How can a nanobody grip a helical surface where small and hydrophobic side chains lie beside charged and polar ones? It must cover the nonpolar patches while giving hydrogen-bond partners to the polar groups it buries. The target here is Salmonella gallinarum RuvC, the crossover junction endodeoxyribonuclease that resolves Holliday junctions.

Target sequence: MSIILGIDPGSRITGYGVIRQVGRQLTYLGSGCIRTKVDDLPSRLKLIYAGVTEIITQFQPDYFAIEQVFMAKNADSALKLGQARGVAIVAAVNQELPVFEYAARQVKQTVVGIGSAEKSQVQHMVRTLLKLPANPQADAADALAIAITHCHVSQNAMQMSESRLNLARGRLR

Starting nanobody: DVQLVESGGGLVQPGGSLRLSCAASGFISSIVTMSWFRQAPGKEREFIGAIGVVLGNAYYADSEKGRFTISRDNSKNTLYLQMNSLRPEDTAVYYCAALGIRSPGRRVPKYYWGQGTLVTVSS

Modelled complex:
């Protein structure tokens, strides 16, 4: 059993999603957004760090999953995104969480089955896979999708390890 | 560099209500979470619940039955615990705690603790 925190970083809005994995079963634990309502970048970065720390304290995840850097439309947006992303990662590392990164195409392929999936398709599939009563907010849905992607990857790796251990020890672990 | 001072404890009858306060001072800009704990005589310290400074979400220990409510006044940097339908087993010293960020690169954030306030529930 493990708890996965997914993060969709952004300078103004950082999405988060938390799920529990037991074998192939995924259970929704929480999601939302860290909204930075201050104008100066250092204060926004401090809020992102504090918010991610707060989420880690509340949910006590075992793994931290974040999306790989995507090319921004301009240099200013790319720098701000990189800074927000770095701060979220440092919050996880300061709490000794293993950090895993997933490409946007991989996330879409895992959750929707199409690497070029639209944002609304991701929201719909996240709702369906986690049995939610409504579509989550877009940034939260992206963060949940990142967490789901980690669960899929770790399930395949666990399956391989259990097979080797079962052969060596003659039983399931 | 963060000081926490609890108040509002005292003697109360079973079924009564009490509101505890915790005033934070000092380097309060580093606080990310504020929490309530309690310790009954001869028992280990028990988590009651917490509230986040950034997100404002209150959350409670699984054993909590919904009689207690945590809130925070940002303008006064004060944490509250509203306790209703009090029972003799709620008799304990109640502690305020704050989780602070000391600096980037630290492995574990630091907790700051108040001195506690005694709540006695008896006839």
């Amino acid at each position: 059993m493990s708890i996965i925190l997914g993060i969709d970083p952004g300078s103004r809005i950082t999405g988060y999603g938390v799920i529990r994995q037991v074998g192939r079963q995924l259970t929704y634990l929480g999601s939302g957004c860290i909204r930075t309502k201050v104008d100066d970048l250092p204060s926004r970065l401090k809020l992102i760090y504090a918010g991610v720390t707060e989420i880690i304290t509340q949910f006590q995840p075992d793994y931290f999953a974040i999306e790989q850097v995507f090319m921004a439309k301009n240099a200013d947006s790319a720098l701000k995104l990189g800074q927000a992303r770095g701060v979220a990662i440092v919050a996880a590392v300061n709490q000794e969480l293993p950090v895993f990164e997933y490409a946007a195409r991989q996330v879409k392929q895992t959750v929707v089955g199409i690497g070029s999936a639209e944002k609304s398709q991701v929201q719909h599939m996240v709702r369906t896979l986690l049995k939610l009563p409504a579509n989550p907010q877009a940034d939260a849905a992206d963060a949940l999708a990142i967490a789901i992607t980690h669960c899929h990857v770790s399930q395949n790796a666990m399956q391989m390890s259990e097979s080797r251990l079962n052969l060596a020890r003659g039983r399931l672990r | 560099d963060v000081q926490l001072v609890e108040s509002g404890g005292g003697l109360v009858q079973p079924g009564g209500s009490l509101r505890l306060s915790c005033a934070a001072s000092g380097f309060i800009s580093s606080i990310v979470t504020m929490s309530w704990f309690r310790q009954a005589p001869g028992k280990e310290r028990e988590f009651i619940g917490a509230i986040g400074v950034v997100l404002g979400n209150a959350y409670y220990a699984d054993s909590e039955k919904g009689r207690f409510t945590i809130s925070r006044d940002n303008s006064k940097n004060t944490l509250y615990l509203q306790m209703n339908s009090l029972r003799p087993e709620d008799t304990a010293v109640y502690y305020c705690a704050a989780l602070g960020i000391r600096s980037p690169g630290r492995r574990v954030p630091k907790y700051y603790w108040g001195q506690g306030t005694l709540v006695t529930v008896s006839s």

All structures and binding effects are computed, not measured. Numbering is sequential along each chain and follows no antibody scheme. Substitutions are always in the nanobody, whose binding loops are CDR1, CDR2 and CDR3, and target residues are labelled as such. Each mutant is built from and compared with the reference, the best design so far.

## Mutant 1

Problem: What do Val32Ile, Val54Ile and Leu99Ile, one in each loop, do?

Solution: They are predicted to boost binding greatly, and this mutant becomes the reference. Residue 32 shifts from target Ala50 to Thr53. Residue 54 keeps its contacts with target Ala50 and Gly51 and its backbone hydrogen bond to target Glu54, against which it now also packs. Residue 99 loosens its contact with target Thr57. The larger side chains at 32 and 54 may fit the helix better, though neither is tested alone.

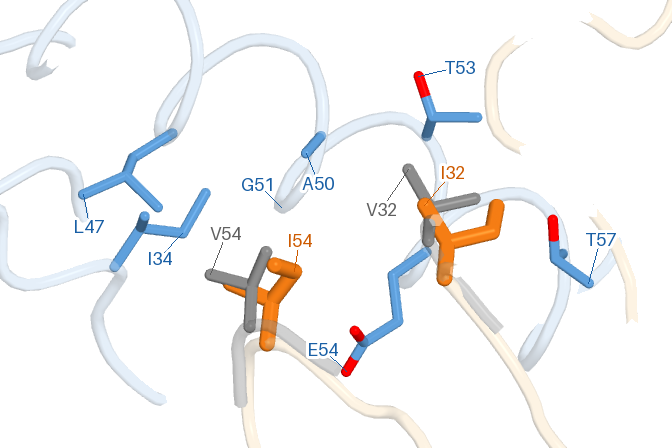
Val54Ile and Val32Ile near target Ala50, Thr53 and Glu54, with old side chains gray, new ones orange and target residues blue. Here and below, any dashes link polar atoms that lie close in one sampled model; the text goes by what most predictions agree on, which may be fewer bonds.

## Mutant 2

Problem: How do Ile28Thr, Ala58Thr and Ile101Val, again one per loop, fare?

Solution: The mutant is predicted to bind far worse and cannot be placed reliably. Of the replaced residues, only Ile101 has steady contacts, with target Tyr49, Ala50 and Thr53. Trimming one carbon there hardly explains so large a loss.

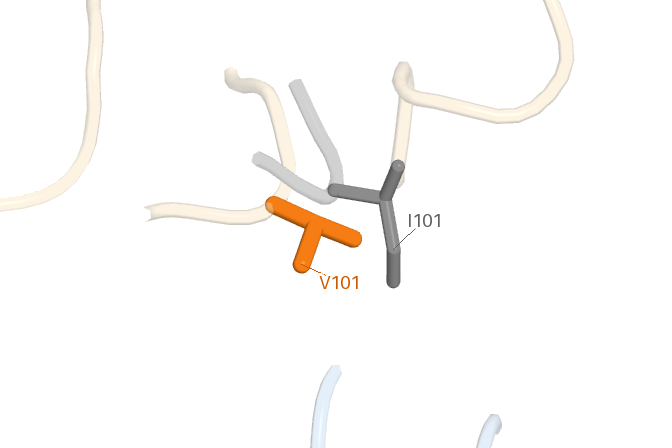
Ile101Val, with the reference overlaid on the new pose.

## Mutant 3

Problem: What follows from Ile32Arg in CDR1, Tyr59Asp in CDR2 and Gly105Asn in CDR3?

Solution: Predicted binding diminishes sharply, leaving the pose uncertain. In the reference, Ile32 rests on target Thr53 and Tyr59 on target Gln58. Charged replacements may be costly to strip of water at these packing positions.

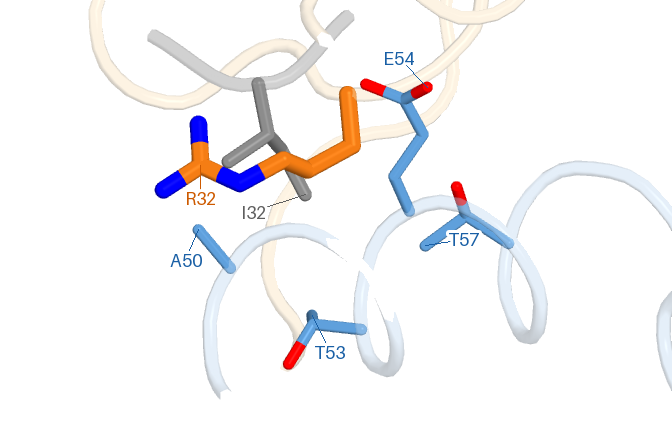
Ile32Arg near target Ala50, Thr53 and Glu54.

## Mutant 4

Problem: What happens with Thr33Ile in CDR1 plus Ser103Glu and Gly105Asp in CDR3?

Solution: This mutant is predicted to bind worse. Ile33 gains packing against target Glu54 and Thr57, and nanobody Pro104 and Arg106 gain backbone hydrogen bonds to target Gln95, so contacts do not explain the loss. Perhaps the added negative charge is unwelcome near target Asp62 and Glu96.

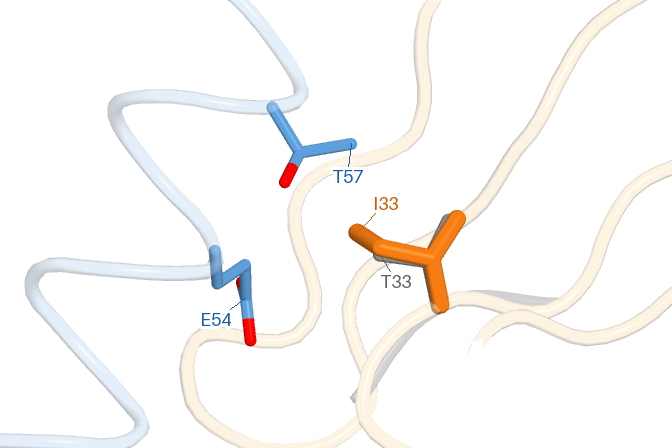
Thr33Ile beside target Glu54 and Thr57.

## Mutant 5

Problem: What if Thr33Ile comes with Ile99Gln and Gly105Ser in CDR3?

Solution: Predicted binding is essentially unchanged, and the reference stays. Ile33 again meets target Glu54 and Thr57, while residues 99 and 105 remain peripheral. Thr33Ile therefore seems an unlikely cause of the previous loss.

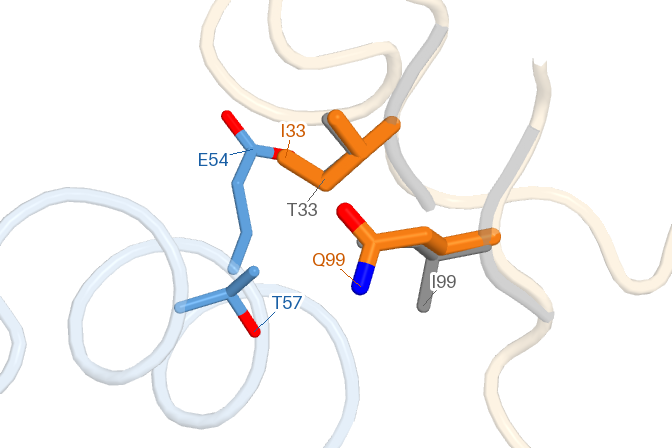
Thr33Ile and Ile99Gln near target Glu54 and Thr57.

## Mutant 6

Problem: How do Leu55Tyr and Tyr59Ser in CDR2 fare alongside Gly105Asn?

Solution: They are predicted to diminish binding greatly, and no dependable pose emerges. Leu55 normally nestles among target Tyr16, Ile34, Glu54 and Ile55, where tyrosine may be too bulky. Serine probably also forfeits the packing of Tyr59 on target Gln58.

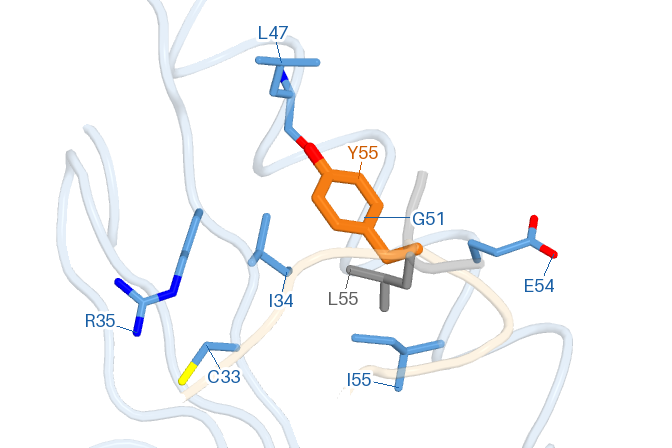
Leu55Tyr near target Ile34, Glu54 and Ile55.

## Mutant 7

Problem: What does Ala58Thr do together with Pro104Ala, Gly105Arg and Arg107Gly in CDR3?

Solution: The mutant is predicted to bind better and becomes the reference. Glancing contacts give way to backbone hydrogen bonds from Ala104 to target Gln95 and from Gly107 to target Gln60. The unchanged Arg106 gains a salt bridge to target Asp62 and a backbone hydrogen bond to target Gln95. Thr58 and Arg105 make little or no contact. Removing proline and relocating glycine may let the loop settle against the target.

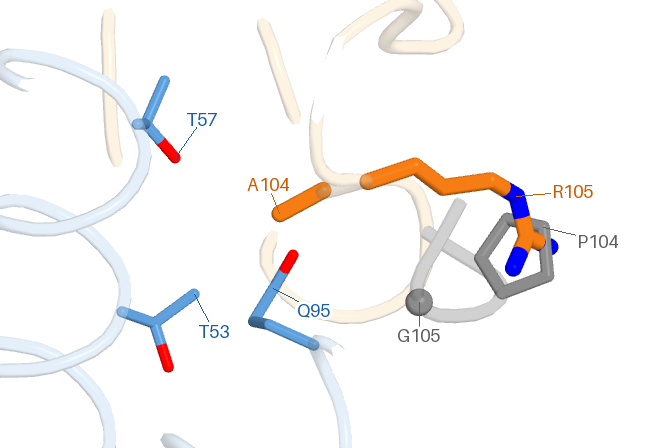
Pro104Ala and Gly105Arg near target Thr57 and Gln95, with the reference overlaid on the new pose.

## Mutant 8

Problem: What comes of Ile28Thr combined with Gly100Pro and Ile101Val in CDR3?

Solution: Predicted binding holds level, so nothing is carried forward. Val101 preserves packing on target Tyr49 and Ala50, while residues 28 and 100 stay off the interface. Ile32 adds contacts with target Ala50 and Glu54, but Arg106 loses a hydrogen bond to the backbone of target Pro61, possibly offsetting that gain.

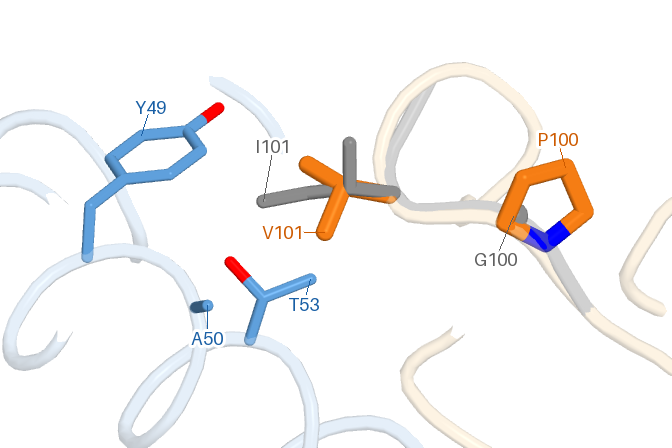
Ile101Val and Gly100Pro near target Tyr49, Ala50 and Thr53.

## Mutant 9

Problem: What if Gly100Pro and Ile101Val come with neighbouring Arg102Asn?

Solution: A slight boost in binding is predicted, making this the reference. Val101 reaches target Thr53 as well as Tyr49 and Ala50, and nanobody Ile32 again gains target Ala50 and Glu54. Residues 100 and 102 make no lasting contact, so any contribution is probably through loop shape.

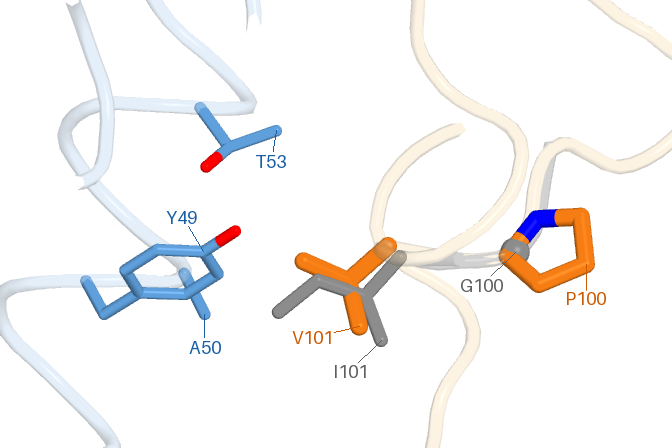
Ile101Val and Gly100Pro beside target Tyr49, Ala50 and Thr53.

## Mutant 10

Problem: How does Thr33Asn fare with Val53His and Asn57Ser in CDR2?

Solution: The mutant is predicted to bind far worse. Asn57 hydrogen-bonds to target Tyr16 and Gln58, which the shorter serine only grazes, a plausible source of the loss. His53 retains the backbone bond to target Glu54, but Ile32 loses target Ala50.

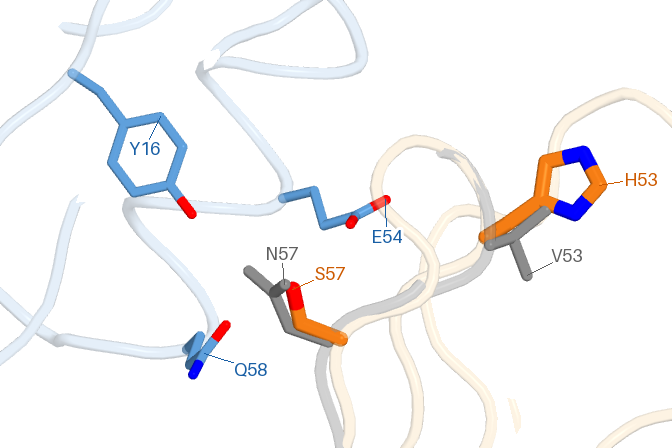
Asn57Ser and Val53His near target Tyr16, Glu54 and Gln58.

## Mutant 11

Problem: What do Ile32Tyr, Leu55Asn, Gly56Ser and Arg105Asp, spanning all three loops, do?

Solution: Predicted binding diminishes greatly, with no trustworthy pose. Polar asparagine probably suits the hydrophobic site of Leu55 poorly, and Tyr32 may crowd the target helix, but these effects cannot be separated.

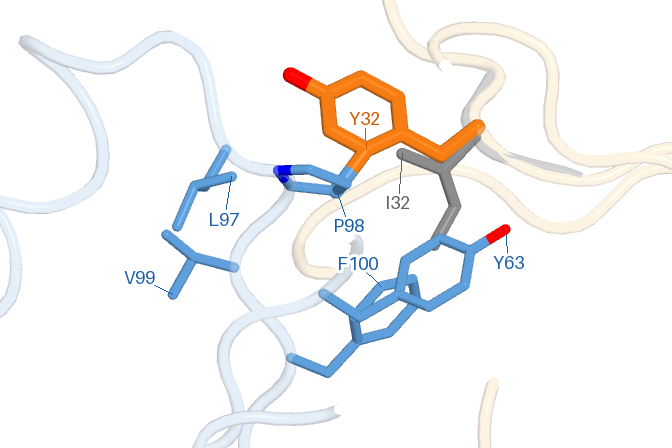
Ile32Tyr near target Tyr63, Leu97 and Phe100, with the reference overlaid on the new pose.

## Mutant 12

Problem: What follows from Gly56Tyr in CDR2 with Val101Leu and Arg106Leu in CDR3?

Solution: They are predicted to diminish binding. Leu106 gives up the salt bridge to target Asp62, the backbone bond to target Gln95 and packing on target Leu97. Residues 56 and 101 keep their partners, making the missing arginine the likeliest cause.

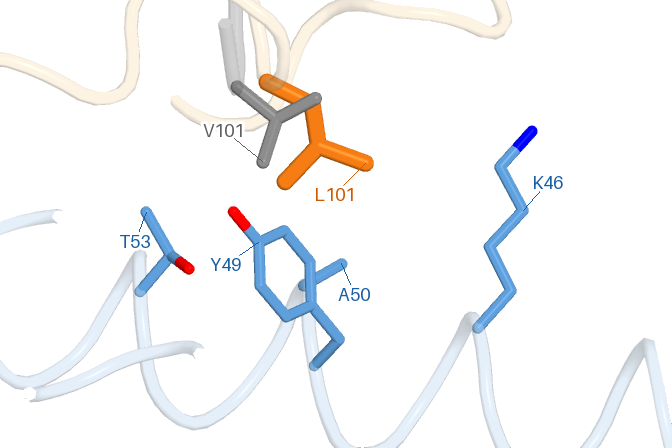
Val101Leu near target Tyr49, Ala50 and Thr53.

## Mutant 13

Problem: How do Thr33Ser, Gly56His and Arg106Met, one per loop, compare?

Solution: Worse binding is predicted. Met106 lies against target Gln95, Glu96 and Leu97 but cannot pair with target Asp62, and Ile54 and Val101 lose some helix packing. A new salt bridge from Arg105 to target Glu96 apparently fails to compensate.

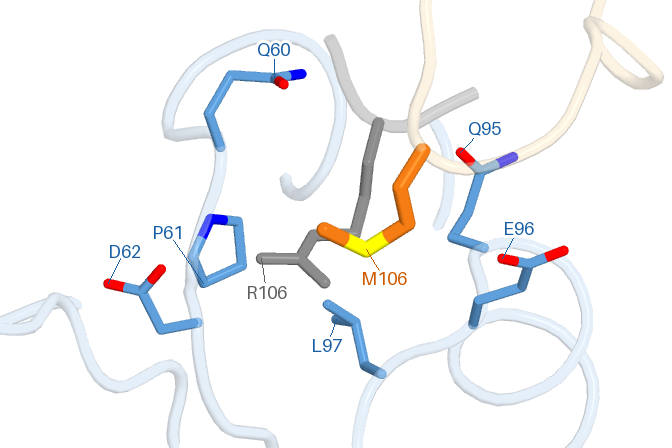
Arg106Met near target Asp62, Gln95 and Leu97.

## Mutant 14

Problem: What happens with Ile32His, Val53His, Ile99Lys and Arg106Asn across the three loops?

Solution: The mutant is predicted to bind far worse, and its placement is unreliable. It replaces both the aliphatic side chain of Ile32 on the helix and the charge that pairs with target Asp62, possibly weakening two anchors at once.

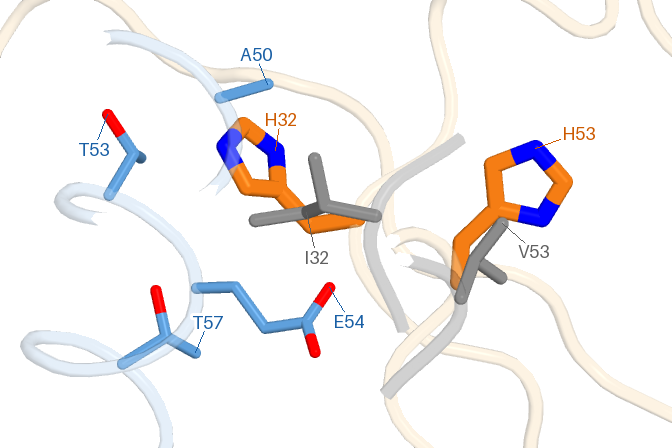
Ile32His and Val53His near target Ala50, Thr53 and Glu54.

## Mutant 15

Problem: What does Asn57Trp in CDR2 do with Arg106Ser and Gly107Gln in CDR3?

Solution: Together they are predicted to diminish binding severely, leaving no clear pose. Tryptophan is unlikely to reproduce the hydrogen bonds to target Tyr16 and Gln58, and serine cannot form the salt bridge of Arg106.

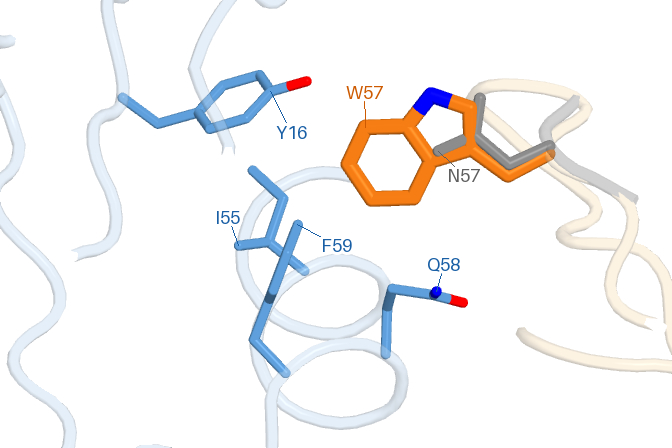
Asn57Trp near target Tyr16 and Gln58, with the reference overlaid on the new pose.

## Mutant 16

Problem: How does Ile32Val fare with Val101Ile, Ala104Pro and Arg105Pro in CDR3?

Solution: This combination is predicted to bind worse. Residues 32 and 101 both lose target Thr53, and residues 104 and 105 lose their backbone bonds to target Gln95. Proline restricts the backbone and lacks an amide hydrogen, so two in succession may distort this stretch.

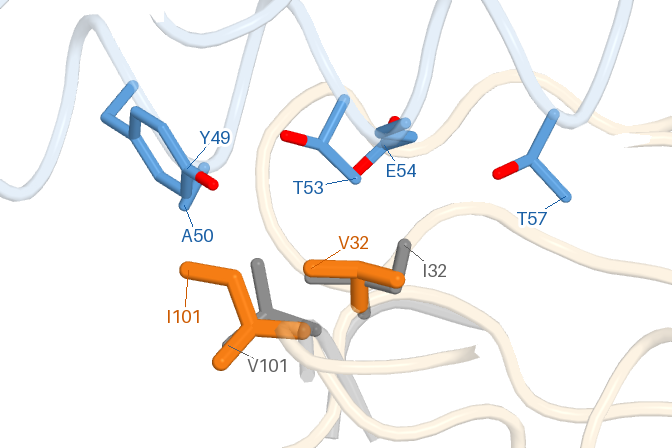
Ile32Val and Val101Ile near target Tyr49, Ala50 and Thr53.

## Mutant 17

Problem: What comes of Asn102Gly, Arg105Pro and Gly107Arg, all in CDR3?

Solution: Predicted binding is about the same, and the reference stands. Residues 105 and 107 lose their backbone bonds to target Gln95 and Gln60, respectively. Arg106 seems to compensate, adding hydrogen bonds to both and packing against target Ile56.

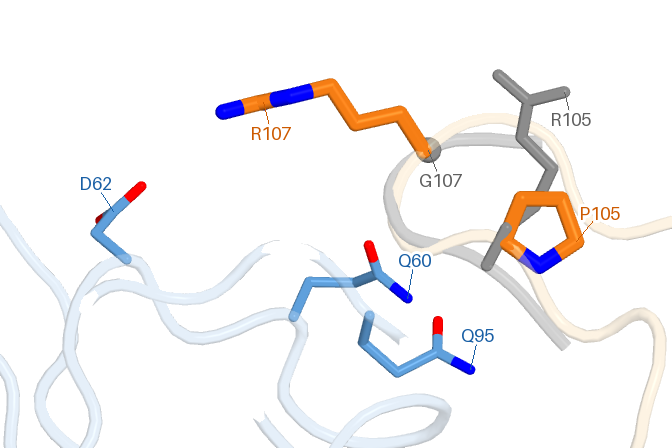
Gly107Arg and Arg105Pro near target Gln60, Asp62 and Gln95.

## What the predictions favor

Mutant 9 is the best design overall, predicted to bind far better than the start. It carries Val32Ile, Val54Ile, Ala58Thr, Leu99Ile, Gly100Pro, Ile101Val, Arg102Asn, Pro104Ala, Gly105Arg and Arg107Gly.

Final nanobody: DVQLVESGGGLVQPGGSLRLSCAASGFISSIITMSWFRQAPGKEREFIGAIGVILGNTYYADSEKGRFTISRDNSKNTLYLQMNSLRPEDTAVYYCAAIPVNSARRGVPKYYWGQGTLVTVSS

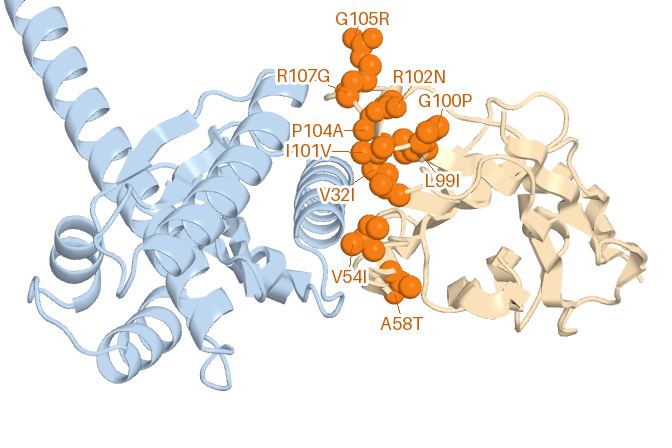
The final complex, with the target pale blue, the nanobody pale orange and side chains that differ from the start as orange spheres.

Because substitutions always come in groups, preferences at single positions are inferences. Along the target helix, the predictions favor aliphatic side chains: isoleucine at nanobody positions 32 and 54, leucine at 55, and valine or isoleucine at 101. The backbone of nanobody residues 53 to 55 holds target Glu54, Asn57 supplies an amide for target Tyr16 and Gln58, and Tyr59 lays a ring against that glutamine.

In CDR3, they favor arginine at 106 opposite target Asp62, within a loop whose backbone can reach target Gln95 and Gln60. Position 105 is more permissive.

They disfavor combinations that put charged or aromatic residues at 32, introduce histidine at 53, enlarge Gly56, add acidic residues to CDR3, or replace Leu55, Asn57, Tyr59 or Arg106.